# Side-chain edits to a minibinder against a DUF2267 protein

A phenylalanine set between two glycines is the landmark of a site on a DUF2267 domain-containing protein from Hyphomicrobiales. Its loop leads into a helix bearing methionine, tyrosine and histidine, and a segment near the end of the chain lies alongside. A 67-residue helical minibinder is modelled against this surface. No affinity has been measured here: structures and outcomes alike are computed predictions.

Target sequence: MDELVTRLSTAAHIDAARATAAVKAILVFLDKEAPTDAVGDLMDALPGSRQALFDAKAENGEPEGFAGFGAMAAYHALTAVGLSGSEVQIVTKELLAHAREKAGEETVGRIVGSIPGLEAFI

Starting binder: SYLFEQAVKKMNHEEKKELIEILYEAAKKGLEGREAFYALFIILVKEGRSDLVDYMLELFEKLMAAQ

Folding the sequences together gives this model.
């Protein structure tokens, strides 16, 4: 988590608090929308990510799902954190790049392939 | 979807705003409308149209509140 937060903070020129909130928002979205085993494999490769997900659910509750809106809920959550559209794109691309390095292309490919339109953000 | 993206690219601001409102009404009706609304959102994000993206996010909030 600290390595990822630092990477996002550097790449998007945002403070650590917003980078942490962004990671939490993305983890909540993936937990809801991506295959359970693929998200589990991702979190196994990212130290501290399961605690961050637990904390995010405790802070914000379980989200309601709206089928058909793909990654729009994630985008909305990231702008609510205070990210601009360009910062959302940078954060998403860098997070997926970091995830590929840590969890491998196969795990990340299963996640990206399961979420309609997510490729357009990267 | 490629043809849709090309058609949207040729629209002016007012045409895009009108399309947003049409697809917002479609999104109220079911899954196919939601998917079309989202497809347009993706196109406008890629074009960097932050004003129309923000408008779509306002409408998305209304859709969520109405459930």
């Amino acid at each position: 988590m600290d390595e990822l937060v630092t990477r996002l903070s550097t790449a998007a020129h945002i403070d650590a608090a917003r980078a942490t909130a962004a990671v939490k928002a993305i983890l909540v979205f993936l937990d809801k929308e991506a295959p359970t085993d693929a998200v589990g494999d991702l979190m196994d490769a990212l130290p501290g990510s399961r605690q961050a997900l637990f904390d995010a659910k405790a802070e914000n509750g379980e989200p309601e799902g709206f089928a058909g809106f793909g990654a729009m809920a994630a985008y909305h959550a990231l702008t609510a954190v205070g990210l601009s559209g360009s910062e959302v794109q940078i954060v998403t691309k860098e997070l997926l790049a970091h995830a590929r390095e840590k969890a491998g292309e196969e795990t990340v490919g299963r996640i990206v392939g399961s979420i309609p339109g997510l490729e357009a953000f990267i | 979807s490629y043809l849709f993206e090309q058609a949207v690219k040729k629209m002016n601001h007012e045409e895009k705003k009108e399309l947003i409102e049409i697809l917002y009404e479609a999104a109220k009706k079911g899954l196919e409308g939601r998917e079309a609304f989202y497809a347009l959102f993706i196109i406008l994000v890629k074009e960097g149209r932050s004003d129309l993206v923000d408008y779509m996010l306002e409408l998305f909030e209304k859709l969520m509140a109405a459930q």

Below, residues numbered 64 or lower belong to the binder, and those from 65 upward to the target. The binder presents its third and fourth helices to the site. Each round is compared with the baseline, the best design up to that point.

## 1. Lysine at position 31

For the binder carrying lysine in place of Leu31, the predicted association with the target is disfavored relative to the baseline. Leu31, on the third helix, rests against Ala67 in the target's loop, whereas lysine lies against Gly68. Neither residue offers an opposite charge, so lysine may give up a small hydrophobic contact for little return.

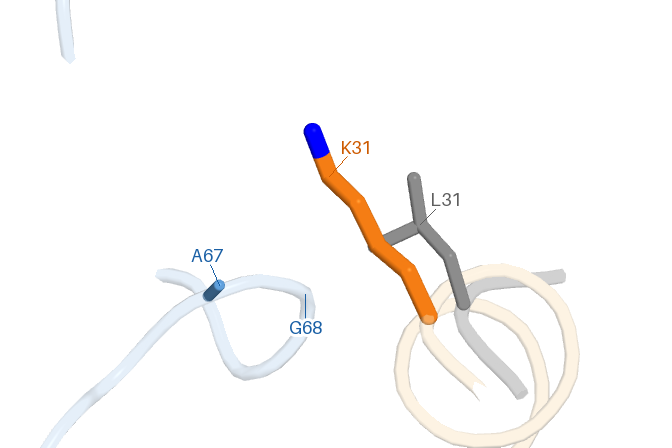
Lysine in place of Leu31 near target Ala67 and Gly68, with the old side chain gray, the new one orange and the target's residues blue. Throughout, dashed lines are the polar contacts of just the one model drawn; some don't hold up in repeat predictions, and the text doesn't count them.

## 2. Asparagine at position 34

Asparagine in place of Arg34 pushes predicted binding sharply downward. The arginine reaches from the third helix to hydrogen-bond with the backbone of target Ala67, and lies along Gly68 and Phe69. Asparagine retains only Phe69. Binder Leu31, Glu35 and Phe37 also lose loop contacts, although Ile42 gains Gly117. The long arginine plausibly steadies the loop for its neighbors.

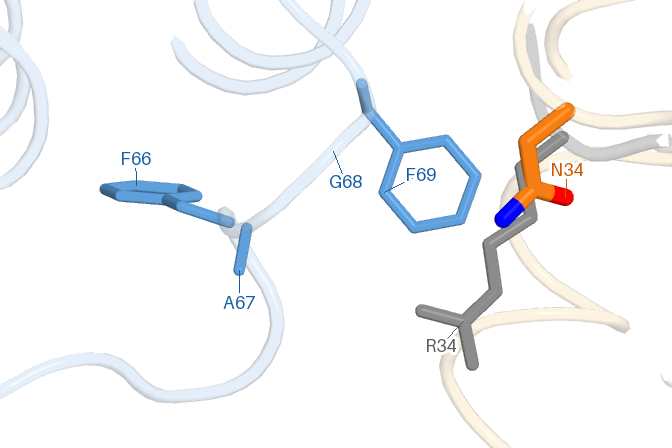
Asparagine in place of Arg34, beside target Phe66, Ala67, Gly68 and Phe69.

## 3. Phenylalanine at 31, isoleucine at 45 and leucine at 60

The variant with phenylalanine in place of Leu31, isoleucine in place of Val45 and leucine in place of Phe60 probably binds far worse, according to the prediction. In the baseline, Leu31 meets target Ala67, Val45 meets Tyr75 and Phe121, and Phe60 on the fourth helix spans Phe69, Met72, Ala73 and His76. The variant cannot be placed reliably on the target, so its contacts are unknown and no single edit can be blamed.

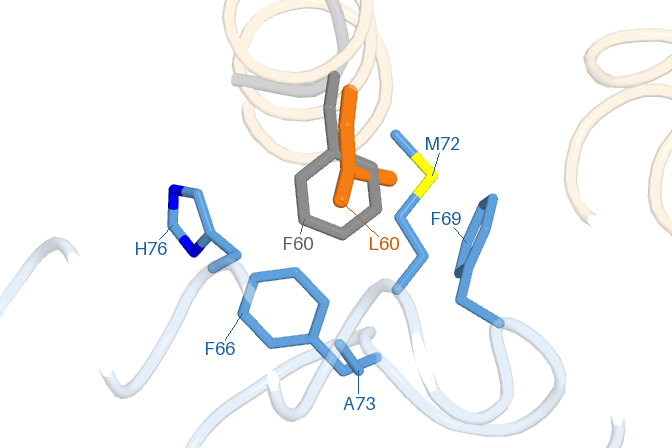
Leucine in place of Phe60, with target Phe66, Phe69, Met72, Ala73 and His76.

## 4. Serine at position 41

Once serine is introduced in place of Phe41, the binder is predicted to become neither appreciably tighter nor weaker. The ring, on the third helix, covers target Met72 and Tyr75, while serine touches Phe121. Binder Val45 and Val53 lose Tyr75, and Tyr38 loses Gly117, but Ile42 gains Gly117 and Met64 gains His76. This rearrangement may offset the missing ring. The baseline keeps Phe41.

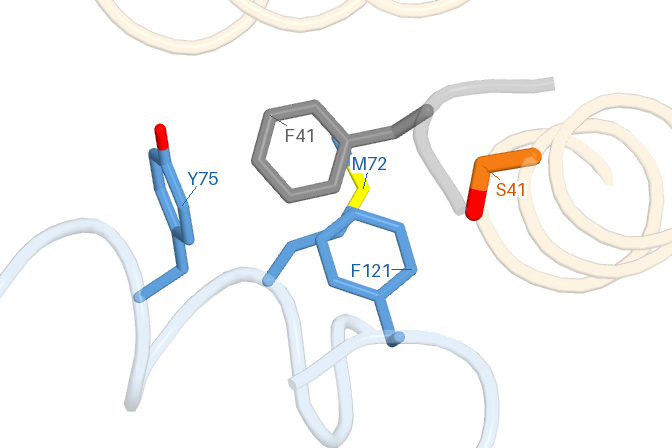
Serine in place of Phe41, with target Met72, Tyr75 and Phe121.

## 5. Valine at position 38

With valine in place of Tyr38, the computed association is favored over the baseline, and the edit is carried forward. Tyrosine extends from the third helix to the target's Phe69 through Met72, Pro116 and Gly117, hydrogen-bonding to the backbone of Ala71 and Pro116. Valine keeps Phe69, while binder Leu31 and Glu35 slip from the loop. These losses do not explain the gain, although the bulky ring may fit awkwardly between the two target segments.

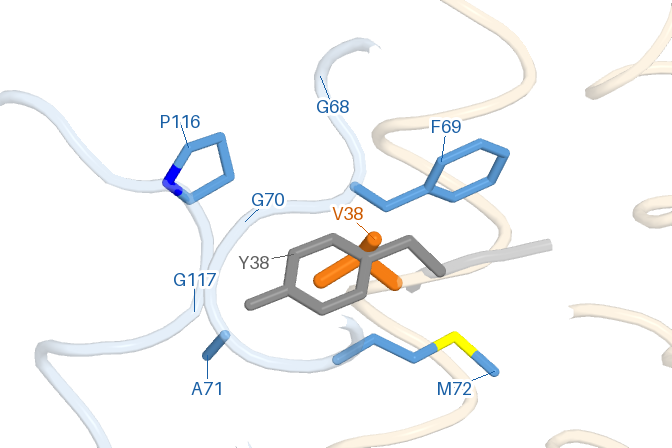
Valine in place of Tyr38, with target Gly68 through Met72, Pro116 and Gly117.

## 6. Isoleucine at position 31

Isoleucine in place of Leu31 leaves predicted binding essentially where it was. In the current baseline, leucine only grazes target Gly68, and isoleucine does the same. Exchanging similar hydrophobic side chains at the rim seems to matter little, and Leu31 stays.

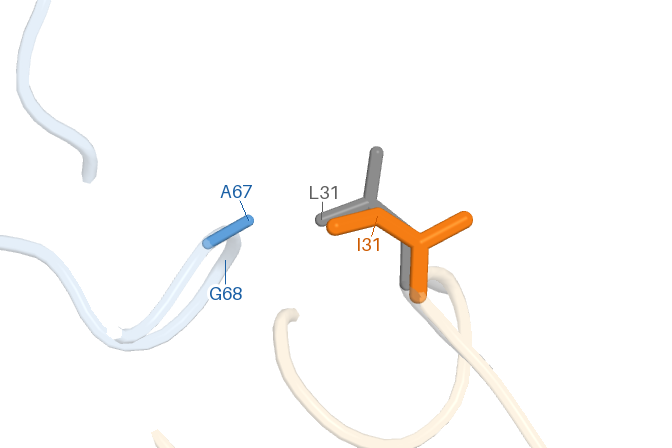
Isoleucine in place of Leu31, near target Ala67 and Gly68.

## 7. Proline at position 34

The variant with proline in place of Arg34 is expected to bind worse. Proline touches target Gly68 and Phe69 but cannot donate arginine's hydrogen bond to the Ala67 backbone, and it can also disturb a helix. Asparagine lost the same bond, which suggests that the position needs a donor with sufficient reach.

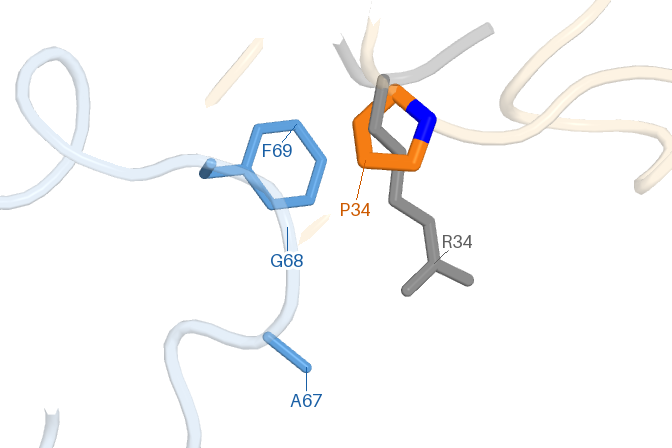
Proline in place of Arg34, beside target Ala67, Gly68 and Phe69.

## 8. Isoleucine at 37, alanine at 41 and arginine at 61

Once isoleucine is introduced in place of Phe37, alanine in place of Phe41 and arginine in place of Glu61, the modelled binder becomes much weaker. Position 37, on the third helix, keeps target Phe69 but loses Met72, and position 41 trades Met72 and Tyr75 for Phe121. On the fourth helix, Glu61's hydrogen bond to His76 gives way to a glancing contact.

Binder Val45 and Val53 also leave Tyr75. New contacts, including a hydrogen bond from Arg34 to the target's Gly65 backbone, evidently do not compensate. Since serine was tolerated at 41, the missing ring there is unlikely to be the whole explanation.

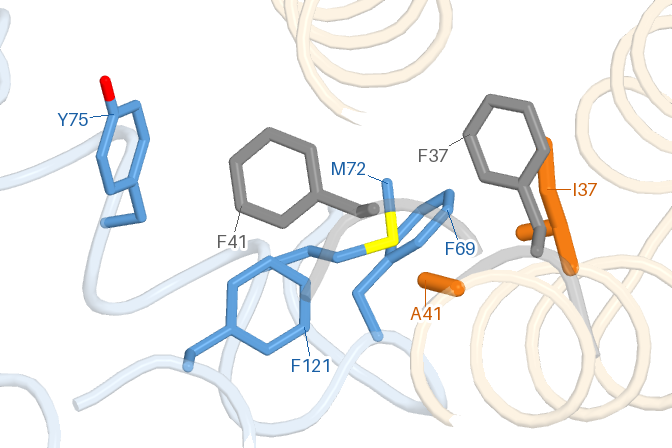
Alanine in place of Phe41 and isoleucine in place of Phe37, with target Phe69, Met72, Tyr75 and Phe121.

## 9. Glutamate at position 57

For the binder carrying glutamate in place of Leu57, the predicted association is strongly disfavored. Leucine, on the fourth helix, nestles against the rings of target Tyr75 and His76. Glutamate hydrogen-bonds to His76 but loses that packing, and binder Met64 leaves Phe69. The new bond probably cannot repay the cost of putting a charge where a hydrophobic side chain fitted.

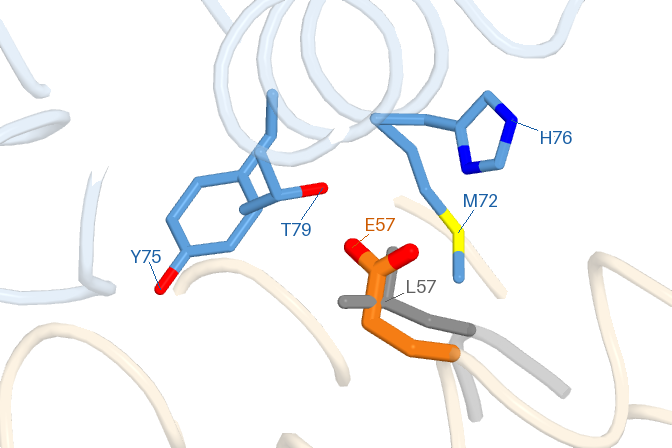
Glutamate in place of Leu57, with target Met72, Tyr75, His76 and Thr79.

## 10. Methionine at 41, asparagine at 60 and valine at 63

Together, methionine in place of Phe41, asparagine in place of Phe60 and valine in place of Leu63 push computed binding far downward. Methionine preserves the contacts with target Met72 and Tyr75. Asparagine abandons Met72, Ala73 and His76, lying against Phe66 and Phe69 and hydrogen-bonding to the Gly65 backbone. Valine, near the end of the fourth helix, loses leucine's hold on Phe69.

Binder Met64 also leaves Phe69, and Arg34 loses its bond to Ala67. Thinner hydrophobic cover around the target's loop and helix is a plausible cause, but the edits cannot be separated.

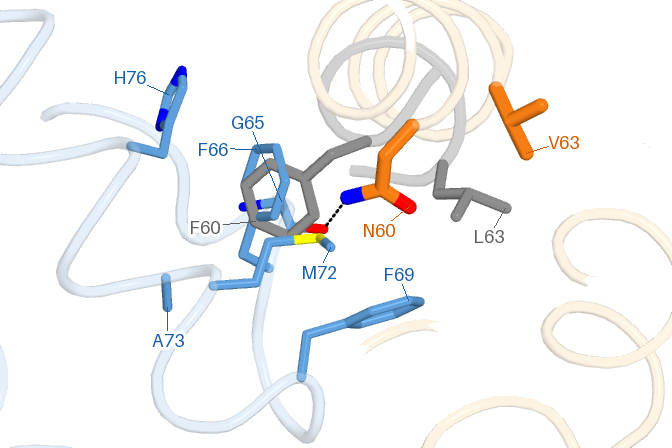
Asparagine in place of Phe60 and valine in place of Leu63, with target Gly65, Phe66, Phe69, Met72, Ala73 and His76.

## 11. Tyrosine at position 60

The variant with tyrosine in place of Phe60 is predicted to bind about equally well. Both rings contact target Phe69, Met72, Ala73 and His76. The hydroxyl appears to be accommodated without finding a partner on the target, and the baseline retains phenylalanine.

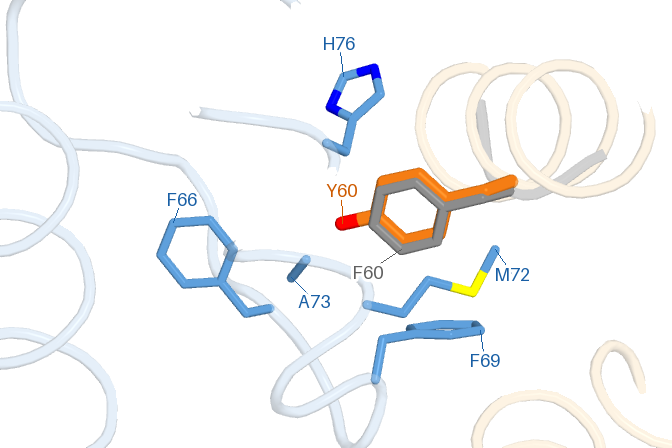
Tyrosine in place of Phe60, with target Phe66, Phe69, Met72, Ala73 and His76.

## 12. Valine at position 60

Once valine is introduced in place of Phe60, the modelled binder is neither clearly tighter nor clearly weaker. Valine loses target Ala73 and His76, keeps Phe69 and Met72, and adds Phe66. Binder Glu61 also gains Phe66, and Val38 gains Pro116. A ring therefore seems dispensable if hydrophobic contact with Phe69 and Met72 survives, which cautions against blaming leucine alone in round 3. Phe60 is kept.

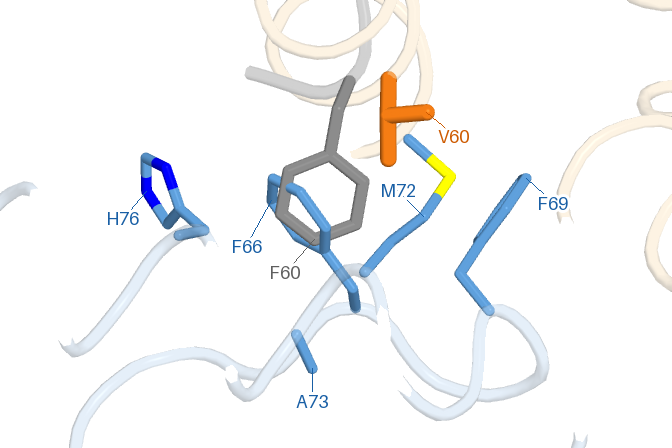
Valine in place of Phe60, with target Phe66, Phe69, Met72, Ala73 and His76.

## 13. Arginine at position 35

For the binder carrying arginine in place of Glu35, the predicted association is favored, and this design becomes the baseline. Neither side chain at this third-helix position touches the target consistently, so contacts do not account for the result. The charge reversal might act at longer range, since the target is acidic overall, or within the binder itself.

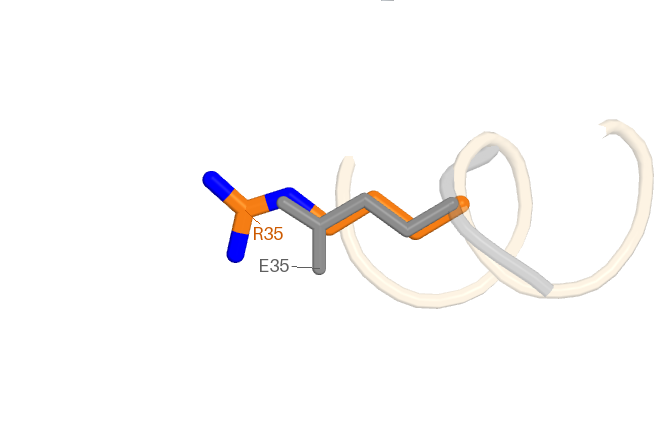
Arginine in place of Glu35, with no target residue close enough to be drawn.

## 14. Lysine at 22, asparagine at 38 and glutamate at 50

Lysine in place of Ile22, asparagine in place of Val38 and glutamate in place of Ser50 jointly push predicted binding upward, and all are carried forward. Positions 22 and 50, on the second and fourth helices, have no lasting target contact before or after. In this baseline Val38 touches target Phe69 and Met72. Asparagine keeps these, adds Gly70, and hydrogen-bonds to the backbone of Ala71, Met72 and Pro116, while binder Leu31 settles against Gly68.

An amide both donates and accepts hydrogen bonds, which suits exposed backbone at the start of a helix, and it is much smaller than the original tyrosine. This is an attractive explanation, but asparagine is never tested alone, and the other edits may contribute.

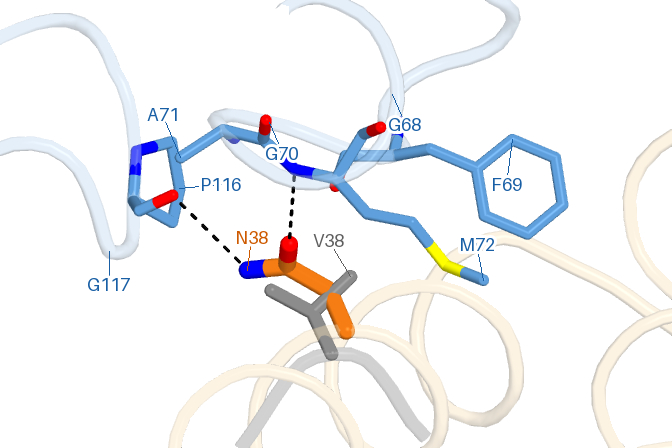
Asparagine in place of Val38, with target Gly68 through Met72, Pro116 and Gly117.

## 15. Arginine at 41, threonine at 60 and aspartate at 61

The variant with arginine in place of Phe41, threonine in place of Phe60 and aspartate in place of Glu61 is expected to bind far worse. In the baseline, both rings lie against target Met72 and its neighbors, and Glu61 hydrogen-bonds to His76. No dependable arrangement of the new complex emerges. Making two hydrophobic positions polar while shortening the acid may be too much at once, though the individual costs are unknown.

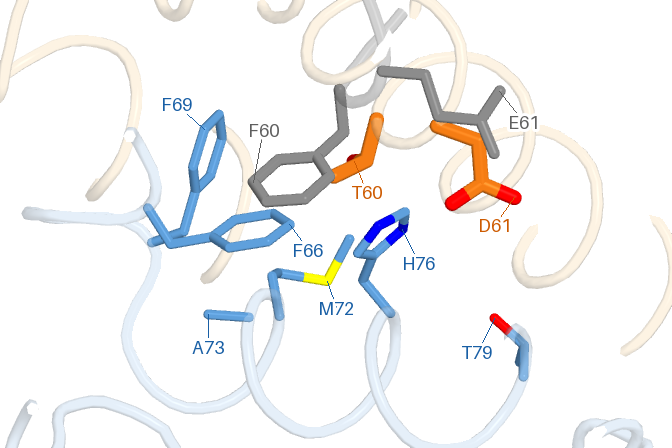
Threonine in place of Phe60 and aspartate in place of Glu61, with target Phe66, Phe69, Met72, Ala73, His76 and Thr79.

## 16. Histidine at position 37

Once histidine is introduced in place of Phe37, the binder is predicted to become much weaker. Phenylalanine bridges target Phe69 and Met72, whereas histidine keeps only Met72, and binder Asn38 loses its packing against that methionine. Loop contacts shift as well, with Arg35 gaining a backbone-to-backbone hydrogen bond to target Gly68. The smaller, more polar ring seems a poor match for this hydrophobic pair. Isoleucine, in round 8, also failed to span both residues.

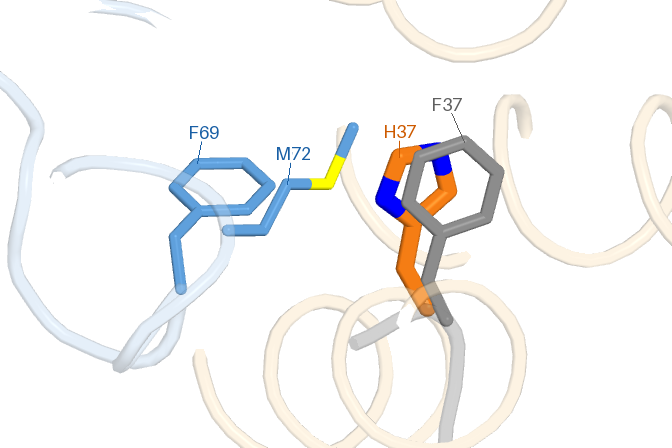
Histidine in place of Phe37, with target Phe69 and Met72.

## The final design and what the target favors

The best design is that of round 14, with lysine in place of Ile22, arginine in place of Glu35, asparagine in place of Tyr38 and glutamate in place of Ser50. Its predicted binding is far better than that of the starting binder, and its interface is modelled with confidence.

Final binder: SYLFEQAVKKMNHEEKKELIEKLYEAAKKGLEGRRAFNALFIILVKEGREDLVDYMLELFEKLMAAQ

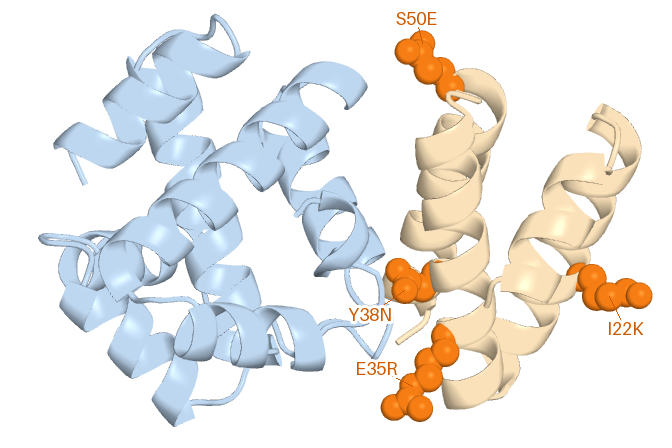
The whole final complex, with the target pale blue, the binder pale orange and the side chains that differ from the start as orange spheres.

The predictions favor hydrophobic cover over target Phe69, Met72, Tyr75 and His76. The clearest evidence is for phenylalanine at binder position 37 and leucine at 57. Position 60 accepts phenylalanine, tyrosine or valine, with Leu63 and Met64 helping to surround Phe69. Position 41 tolerates serine as a single edit, and the rim at 31 accepts leucine or isoleucine.

Among polar residues, they favor Arg34 reaching the target's Ala67 backbone. At 38 they prefer something smaller than tyrosine, with asparagine bonding to the backbone in the best design. Arginine is preferred to glutamate at 35, for reasons the contacts leave open. Glu61 pairs with target His76, although its contribution is never isolated.

The predictions argue against lysine at 31, asparagine or proline at 34, histidine at 37 and glutamate at 57, and against replacing several hydrophobic interface residues at once. A new hydrogen bond does not appear to make up for lost packing on the target's hydrophobic patch.